Nanobody mutants against a Bacteroidota phosphohydrolase

Target, a phosphohydrolase from unclassified Bacteroidota (possibly a single domain): MSSQHTAVASIVYRAGWGDPVVAAAYLHDAIEDMNRHGRRLRRKQLRDAVGTEVARLVAQVSEEKLDEDGQMRPWRARKEGYLESIRTARPEAAAISLADKIHNLWSINQSLDAGEAIFDALSGDAEAQHWFHQSVLDASLTHDDERLPPMRERLRQEIERLDTQVT

Starting nanobody (VHH): QVQLQESGGGLVQPGGSLRLSCAASGRTDNAIAASWFRQAPGKEREFVATAIIEIGSSFYADSVQGRFTVSRDNAKNTVYLQMNSLKPEDTAVYYCAILIIDSDGELIVYWGQGTQVTVSS

A model of the two together, with the target as the first chain:
Amino acid sequence: MSSQHTAVASIVYRAGWGDPVVAAAYLHDAIEDMNRHGRRLRRKQLRDAVGTEVARLVAQVSEEKLDEDGQMRPWRARKEGYLESIRTARPEAAAISLADKIHNLWSINQSLDAGEAIFDALSGDAEAQHWFHQSVLDASLTHDDERLPPMRERLRQEIERLDTQVT
Amino acid sequence: QVQLQESGGGLVQPGGSLRLSCAASGRTDNAIAASWFRQAPGKEREFVATAIIEIGSSFYADSVQGRFTVSRDNAKNTVYLQMNSLKPEDTAVYYCAILIIDSDGELIVYWGQGTQVTVSS
Repeated sequence: MSSQHTAVASIVYRAGWGDPVVAAAYLHDAIEDMNRHGRRLRRKQLRDAVGTEVARLVAQVSEEKLDEDGQMRPWRARKEGYLESIRTARPEAAAISLADKIHNLWSINQSLDAGEAIFDALSGDAEAQHWFHQSVLDASLTHDDERLPPMRERLRQEIERLDTQVT
Repeated sequence: QVQLQESGGGLVQPGGSLRLSCAASGRTDNAIAASWFRQAPGKEREFVATAIIEIGSSFYADSVQGRFTVSRDNAKNTVYLQMNSLKPEDTAVYYCAILIIDSDGELIVYWGQGTQVTVSS
């Protein structure tokens, strides 16, 4: 059980998205920690359990983190691939991605508010977080669904919150 | 480690109703989703409905939206498919499936044996 998965699903639900999108948001990490071959197998298993629509959405919001040898791919390559998937997918995938980033950045900002030193070891992490979260917001702009602007505004607010804490 | 048994199928006239049950035995504590699929003669198995157990979300194939309802018994270990306004096109063998993530993070899908639903025009 993960409170993070429930939180992402809740954000999507409150933004007015239907049950398949909420389910995909809950499952959004199910195929991220594997290479392309493992991802194909896991996507097929997911399809055979919850249907094609949810499995496709999960795949579209999944980052391909590992190479064929099981080693972590370069950070920038992982993020650029993720962004391209969001730009070219359906509005539902953008909604899940926005919800995930809203929760992720909110969590970072809560830690910073509490005085936790989450960036002490990596001087560029805050800039990388800003870049990535802003890039997801920007990637979502390829989609024209009336439920997205409030989600973008919420993410923008968390980005602004990050900026005030790291300067 | 999980066995599923469907029941409640049968012959019904168009416009009628049936309630399918899927009784689970074994360890289901890690169940994430319970689903119904169906397979008509000469066709591929198709998705019907899913309930996401922890968050209570349910969703349906377009062909059954508004007519079928998936639910779960509070006593647990049993999933239901309420089928209303049945049509001849709903004739199929109905299977339940449960999605589990095991302690190693692997997805496991358990299937039932199926129950026949026949809607006679």

The site was a largely helical surface of the target, with nonpolar side chains bordered by charged ones. The nanobody's CDR2 lay across target Asp19, Pro20, Ala23 and Tyr26. Its framework residues Phe37 and Phe47 covered the target stretch from Asp48 to Gly51, while CDR3 reached target Arg42, Gln45 and Ala49. Numbering is sequential along each chain and follows no antibody scheme.

All structures and binding outcomes here were computed, and none was measured. Every mutation was in the nanobody, and each mutant was compared with the parent sequence, meaning the best design up to that point.

1. The mutation p.Glu54Pro replaced a CDR2 glutamate that touched target Met1 and Tyr26 and hydrogen-bonded to the tyrosine. It gave a predicted gain and entered the parent sequence. Pro54 kept only the packing against target Tyr26. Elsewhere, nanobody Trp111 met target Asp48, and nanobody Ser57 lost its hydrogen bond to the backbone of target Asp19. A rigid, nonpolar ring may have steadied the loop and suited the aromatic neighbor better than a charge did.

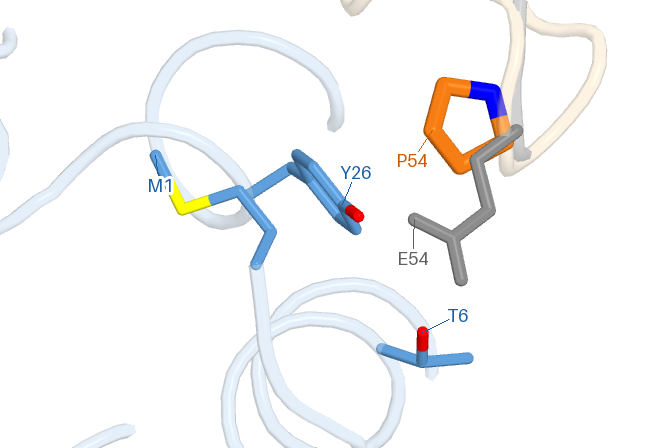
Close-up of p.Glu54Pro, with the old side chain in gray, the new one in orange, and target Met1, Thr6 and Tyr26 in blue. Dashes in these pictures mark polar contacts in a single prediction; only those that persist from model to model count as bonds in the text.

2. In p.Ile55Leu, a CDR2 isoleucine resting on target Tyr26 was exchanged for its isomer. The mutant was less likely to bind, by the model, and was dropped. Leu55 reached target Ala9 as well as Tyr26, but nanobody Ser57 lost its remaining hydrogen bond to target Asp19. Moving the side-chain branch may have shifted the loop.

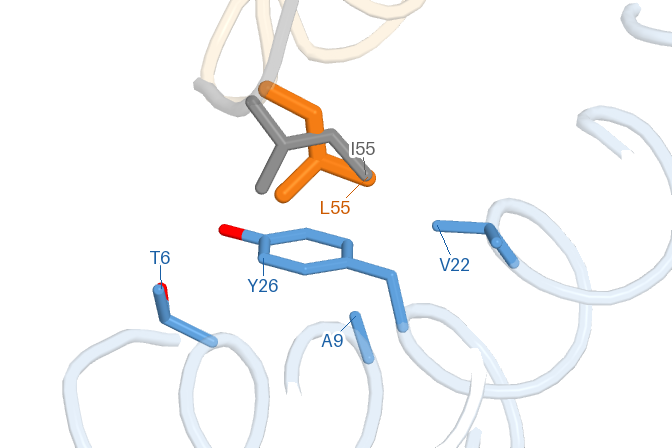
The p.Ile55Leu site with target Thr6, Ala9, Val22 and Tyr26.

3. The mutation p.Ile32Val shortened a CDR1 side chain that lay against target Met1 and Tyr26. This was computed to be favorable, and Val32 joined Pro54 in the parent sequence. The valine only grazed target Met1 and Leu27, so added contact did not explain the gain. Relief of crowding was one possibility.

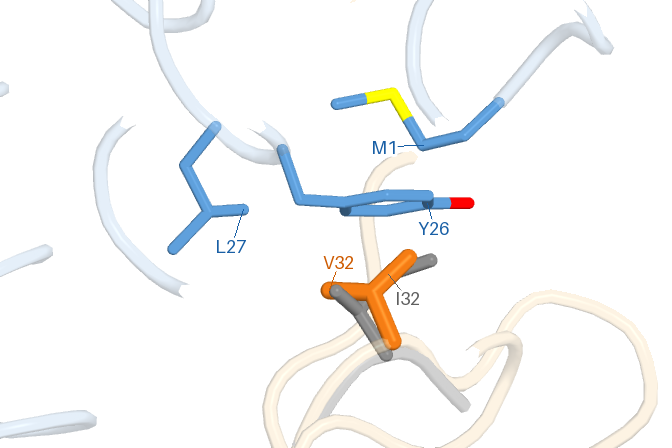
Close-up of p.Ile32Val with target Met1, Tyr26 and Leu27.

4. The mutant p.Ser58Thr/p.Phe59Leu altered two CDR2 neighbors. Ser58 had brushed target Asp19, while Phe59 spanned target Asp19, Pro20, Ala23, Val50 and Val54. A large predicted loss followed, and neither mutation was kept. Leu59 no longer reached target Ala23 or Val50, and nanobody Ser57 and Leu107 each lost a hydrogen bond, despite some new CDR2 packing. Leucine may have underfilled the space left by the ring, though its effect was not isolated.

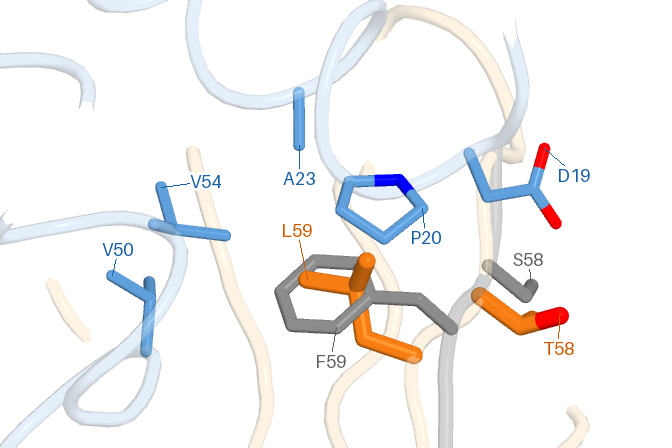
The p.Ser58Thr/p.Phe59Leu pair with target Asp19, Pro20, Ala23, Val50 and Val54.

5. In p.Phe59Ile/p.Val109Phe, the same ring was replaced along with a CDR3 valine that touched target Ala49. The pair was predicted to weaken binding greatly and was discarded. The model could not place the nanobody reliably. Lost aromatic surface at position 59, excess bulk at position 109, or both could have been responsible.

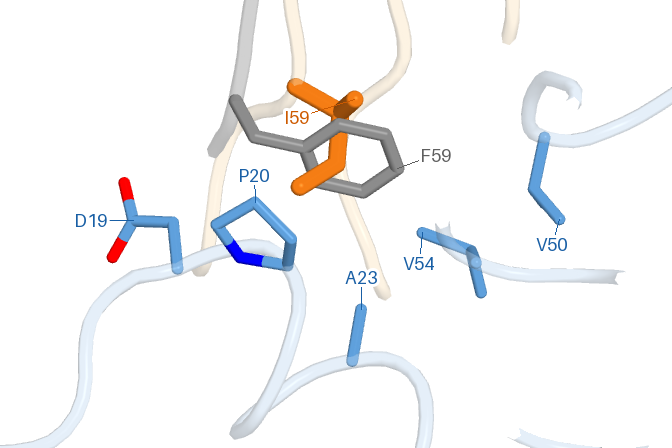
Close-up of p.Phe59Ile with target Asp19, Pro20, Ala23, Val50 and Val54.

6. The mutant p.Ile55Leu/p.Ser58Ile changed Ile55, by then against target Thr6 and Tyr26, and Ser58, at the fringe of target Asp19. It was computed to be strongly unfavorable, so the parent sequence stood. Leu55 held target Tyr26 but not Thr6, and Ile58 stayed marginal. Leucine had already fared poorly alone and may have contributed, but the contacts did not explain the size of the loss.

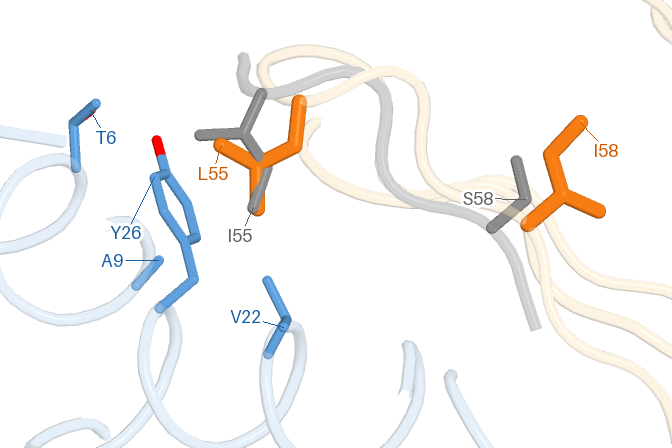
The p.Ile55Leu/p.Ser58Ile pair with target Thr6, Ala9, Val22 and Tyr26.

7. The mutant p.Ser35Val/p.Leu107Glu involved CDR1 and CDR3. Ser35 had hydrogen-bonded to the backbone of target Ala49, while Leu107 lay against target Arg42, Gln45 and Leu46, with a backbone hydrogen bond to that glutamine. By the model, the mutant was far less likely to bind, and it was set aside. No dependable complex emerged. Valine lacks serine's hydroxyl, and glutamate brought charge to a partly nonpolar patch, so either could have been costly.

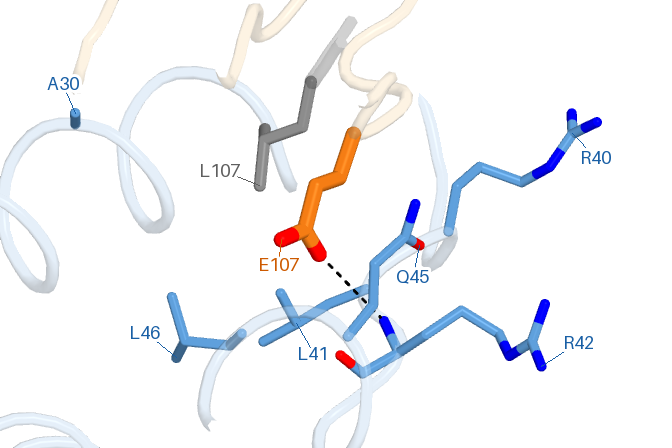
Close-up of p.Leu107Glu with target Ala30, Arg40, Leu41, Arg42, Gln45 and Leu46.

8. The mutation p.Ser58Gly removed a CDR2 side chain that only skimmed target Asp19. The result was a large predicted loss, and serine stayed. Gly58 made the same faint contact, so the interface offered no explanation. Glycine's backbone freedom may have loosened the segment carrying nanobody Ser57 and Phe59.

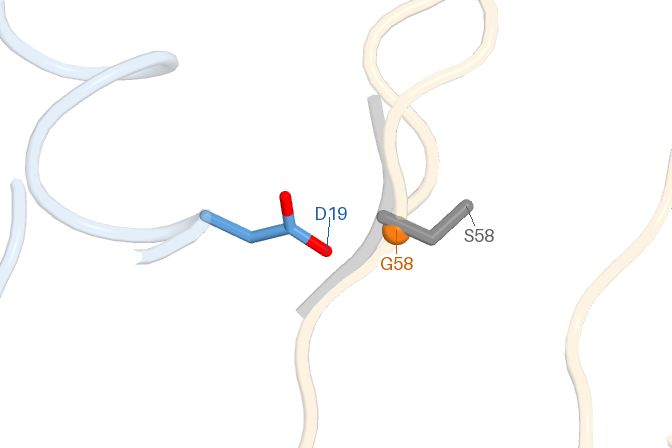
The p.Ser58Gly site with target Asp19.

9. In p.Ser35Asn, a larger polar residue replaced the CDR1 serine bonded to the backbone of target Ala49. This was computed to be highly unfavorable and was not adopted. The nanobody's placement became uncertain. Although asparagine can also form hydrogen bonds, there may have been room for only a small side chain so near the target backbone.

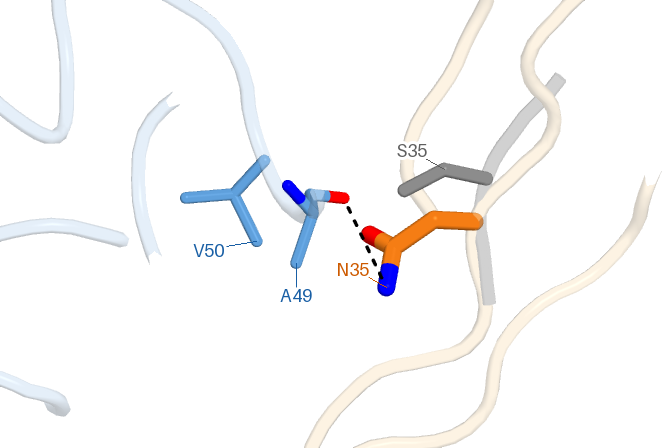
Close-up of p.Ser35Asn with target Ala49 and Val50.

10. The mutation p.Val109Arg put a long, charged side chain where the CDR3 valine met target Ala49. It was predicted to weaken binding sharply and was rejected. The model found no trustworthy arrangement of the two chains. As with the mutant containing Phe109, this suggested little room at the position, even with target Asp48 nearby as a possible charge partner.

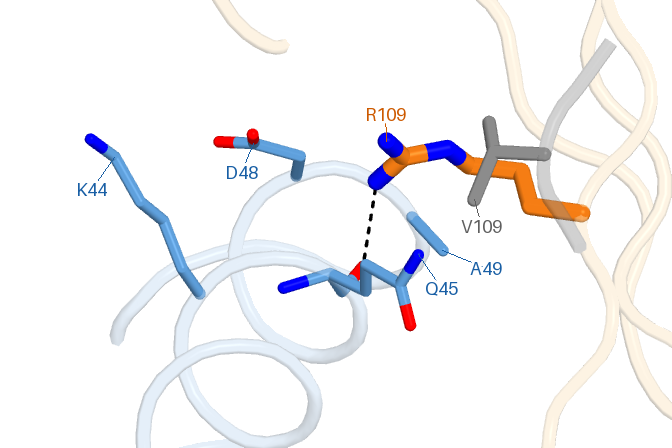
The p.Val109Arg site with target Lys44, Gln45, Asp48 and Ala49.

11. In p.Ser57Arg, arginine replaced the CDR2 serine that hydrogen-bonded to target Asp19. Predicted binding was essentially unchanged, and the parent sequence was retained. Arg57 formed a salt bridge with that aspartate and touched target Tyr13. The cost of ordering and desolvating a long side chain may have offset these contacts.

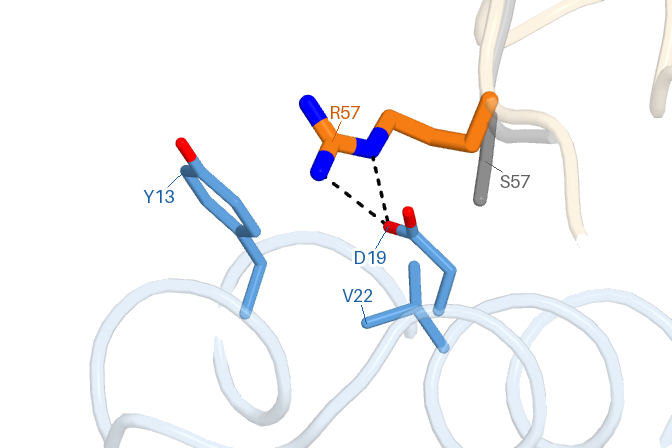
Close-up of p.Ser57Arg with target Tyr13, Asp19 and Val22.

12. The mutant p.Ser57Phe/p.Ser58Glu replaced both serines near target Asp19, the first hydrogen-bonded to it and the second scarcely in contact. It gave a predicted loss and was not carried forward. Phe57 lay against target Asp19 and Val22, Glu58 found no lasting partner, and nanobody Thr50 parted from target Val50. Repulsion between the glutamate and the aspartate was plausible, but could not be separated from the bulk of the ring.

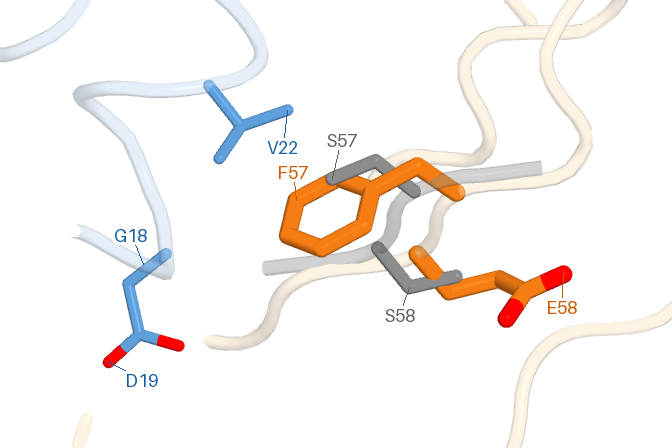
The p.Ser57Phe/p.Ser58Glu pair with target Gly18, Asp19 and Val22.

13. The mutation p.Ser58Arg gave a positive charge to the CDR2 position that brushed target Asp19. It was computed to be about neutral, leaving the parent sequence as it was. Arg58 remained peripheral, while nanobody Ser57 regained its hydrogen bond to the backbone of target Asp19. Size alone therefore seemed an unlikely cause of the earlier losses involving position 58.

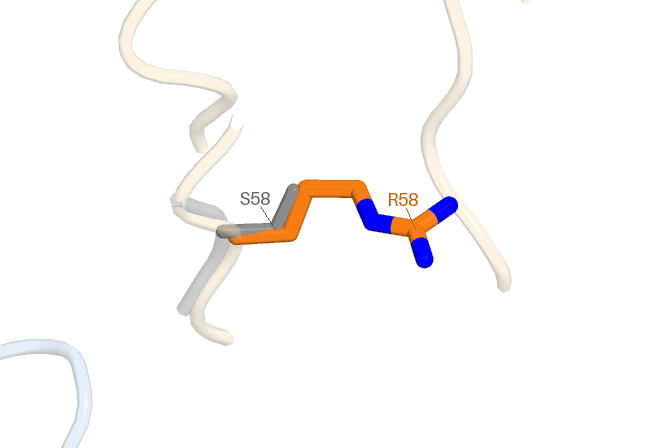
Close-up of p.Ser58Arg, with no target residue near enough to be drawn.

14. In p.Leu107Met, an unbranched side chain replaced the CDR3 leucine seated against target Arg42, Gln45 and Leu46. The mutant was much less likely to bind, by the model, and was dropped. Met107 touched target Ala30 and Leu41 instead, and the backbone hydrogen bonds from nanobody positions 105 and 107 disappeared, although nanobody Glu106 gained a salt bridge to target Arg39. Leucine's branched shape probably held the loop in register in a way that hydrophobicity alone could not.

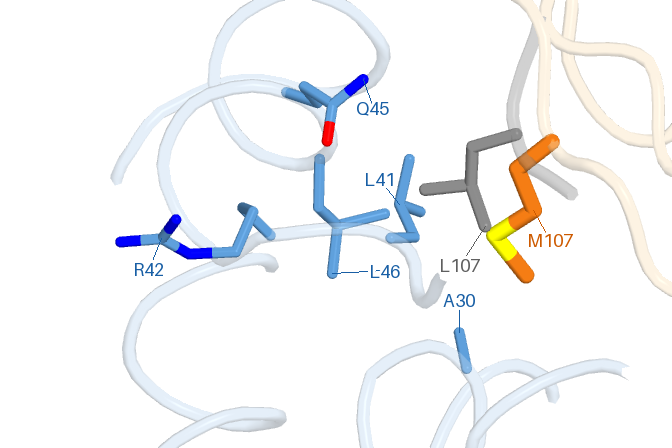
The p.Leu107Met site with target Ala30, Leu41, Arg42, Gln45 and Leu46.

15. The mutation p.Ile52Val trimmed a CDR2 residue that bridged target Ala23 and Tyr26. It was predicted to weaken binding, so isoleucine remained. Val52 kept the alanine contact but fell short of the tyrosine, while nanobody Ile55 picked up target Val22. Isoleucine's extra carbon appeared to supply useful reach toward the ring.

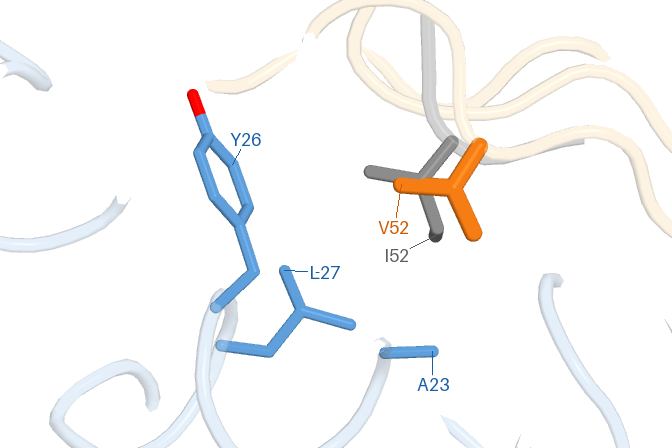
Close-up of p.Ile52Val with target Ala23, Tyr26 and Leu27.

16. In p.Glu106Ile, a nonpolar residue replaced the CDR3 glutamate that formed a salt bridge with target Arg42. The predicted loss was large, and the mutation was discarded. Ile106 made only glancing contact with the arginine. With no other contact changes seen, the missing charge pair was the likely cause.

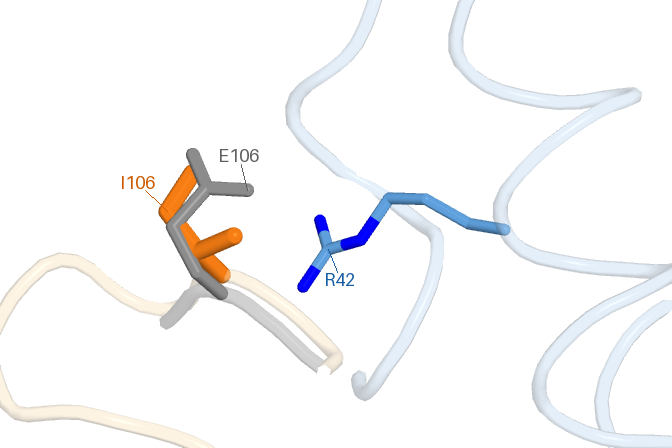
The p.Glu106Ile site with target Arg42.

17. The mutation p.Leu99Gly removed a CDR3 side chain that covered target Ala49. It was computed to be very unfavorable and was not kept. Gly99 hardly reached the alanine, nanobody Phe37 also lost it, and nanobody Ile52 left target Tyr26. New contacts from nanobody Ile55 and Val109 did not compensate. A cavity or a looser loop may have disturbed packing across the interface.

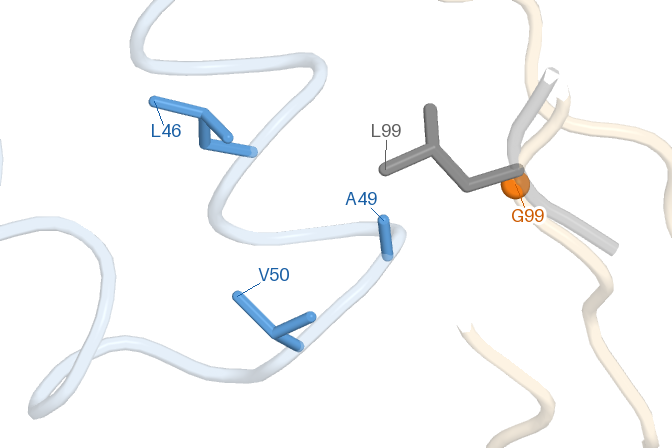
Close-up of p.Leu99Gly with target Leu46, Ala49 and Val50.

18. The mutant p.Ser57Val/p.Phe59Tyr changed the CDR2 serine bonded to target Asp19 and the ring spanning target Asp19, Pro20, Ala23, Val50 and Val54. It was predicted to strengthen binding and became the parent sequence. Val57 rested against target Asp19 and Val22. Tyr59 retained target Pro20, Ala23 and Val54 and hydrogen-bonded to the backbone of target Val50, a residue that nanobody Thr50 no longer touched. Both the valine's packing and the added hydroxyl may have helped, but neither was tested alone.

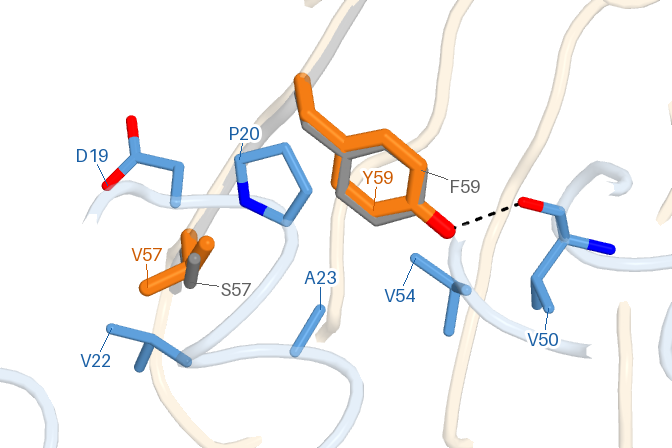
The p.Ser57Val/p.Phe59Tyr pair with target Asp19, Pro20, Val22, Ala23, Val50 and Val54.

The best design overall was p.Ile32Val/p.Glu54Pro/p.Ser57Val/p.Phe59Tyr. By the model, it was far more likely to bind than the starting nanobody, and its interface was predicted with confidence.

Final sequence: QVQLQESGGGLVQPGGSLRLSCAASGRTDNAVAASWFRQAPGKEREFVATAIIPIGVSYYADSVQGRFTVSRDNAKNTVYLQMNSLKPEDTAVYYCAILIIDSDGELIVYWGQGTQVTVSS

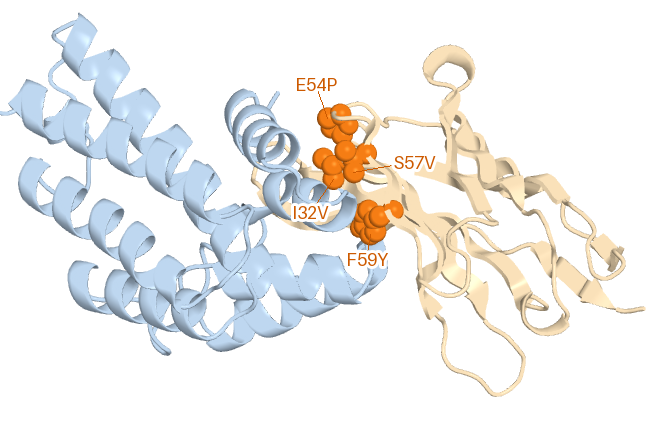
The whole final complex, with the target in pale blue, the nanobody in pale orange, and side chains that differ from the start as orange spheres.

For this target, the predictions favored closely fitted nonpolar side chains with a few well-placed polar groups. Around target Tyr26, that meant nanobody Ile52, Pro54 and Ile55, with the smaller valine at position 32. The patch formed by target Pro20, Ala23 and Val54 appeared to suit an aromatic ring at nanobody position 59, best as tyrosine paired with Val57. Around target Ala49 and Val50, the favored design had a small hydrogen-bonding Ser35, a space-filling Leu99 and a compact Val109, alongside framework Phe37 and Phe47, which were never varied. At target Arg42, the model preferred an acidic Glu106 and a branched Leu107 on the nanobody, supported by the Gly105 backbone.

The predictions argued against larger side chains at nanobody positions 35 and 109, glycine at 58 or 99, and removal of the charge at 106. Aliphatic residues at 59 were also suspect, though tested only in pairs. Even conservative exchanges at 52, 55 and 107 gave predicted losses, suggesting that side-chain shape mattered as well as chemical class.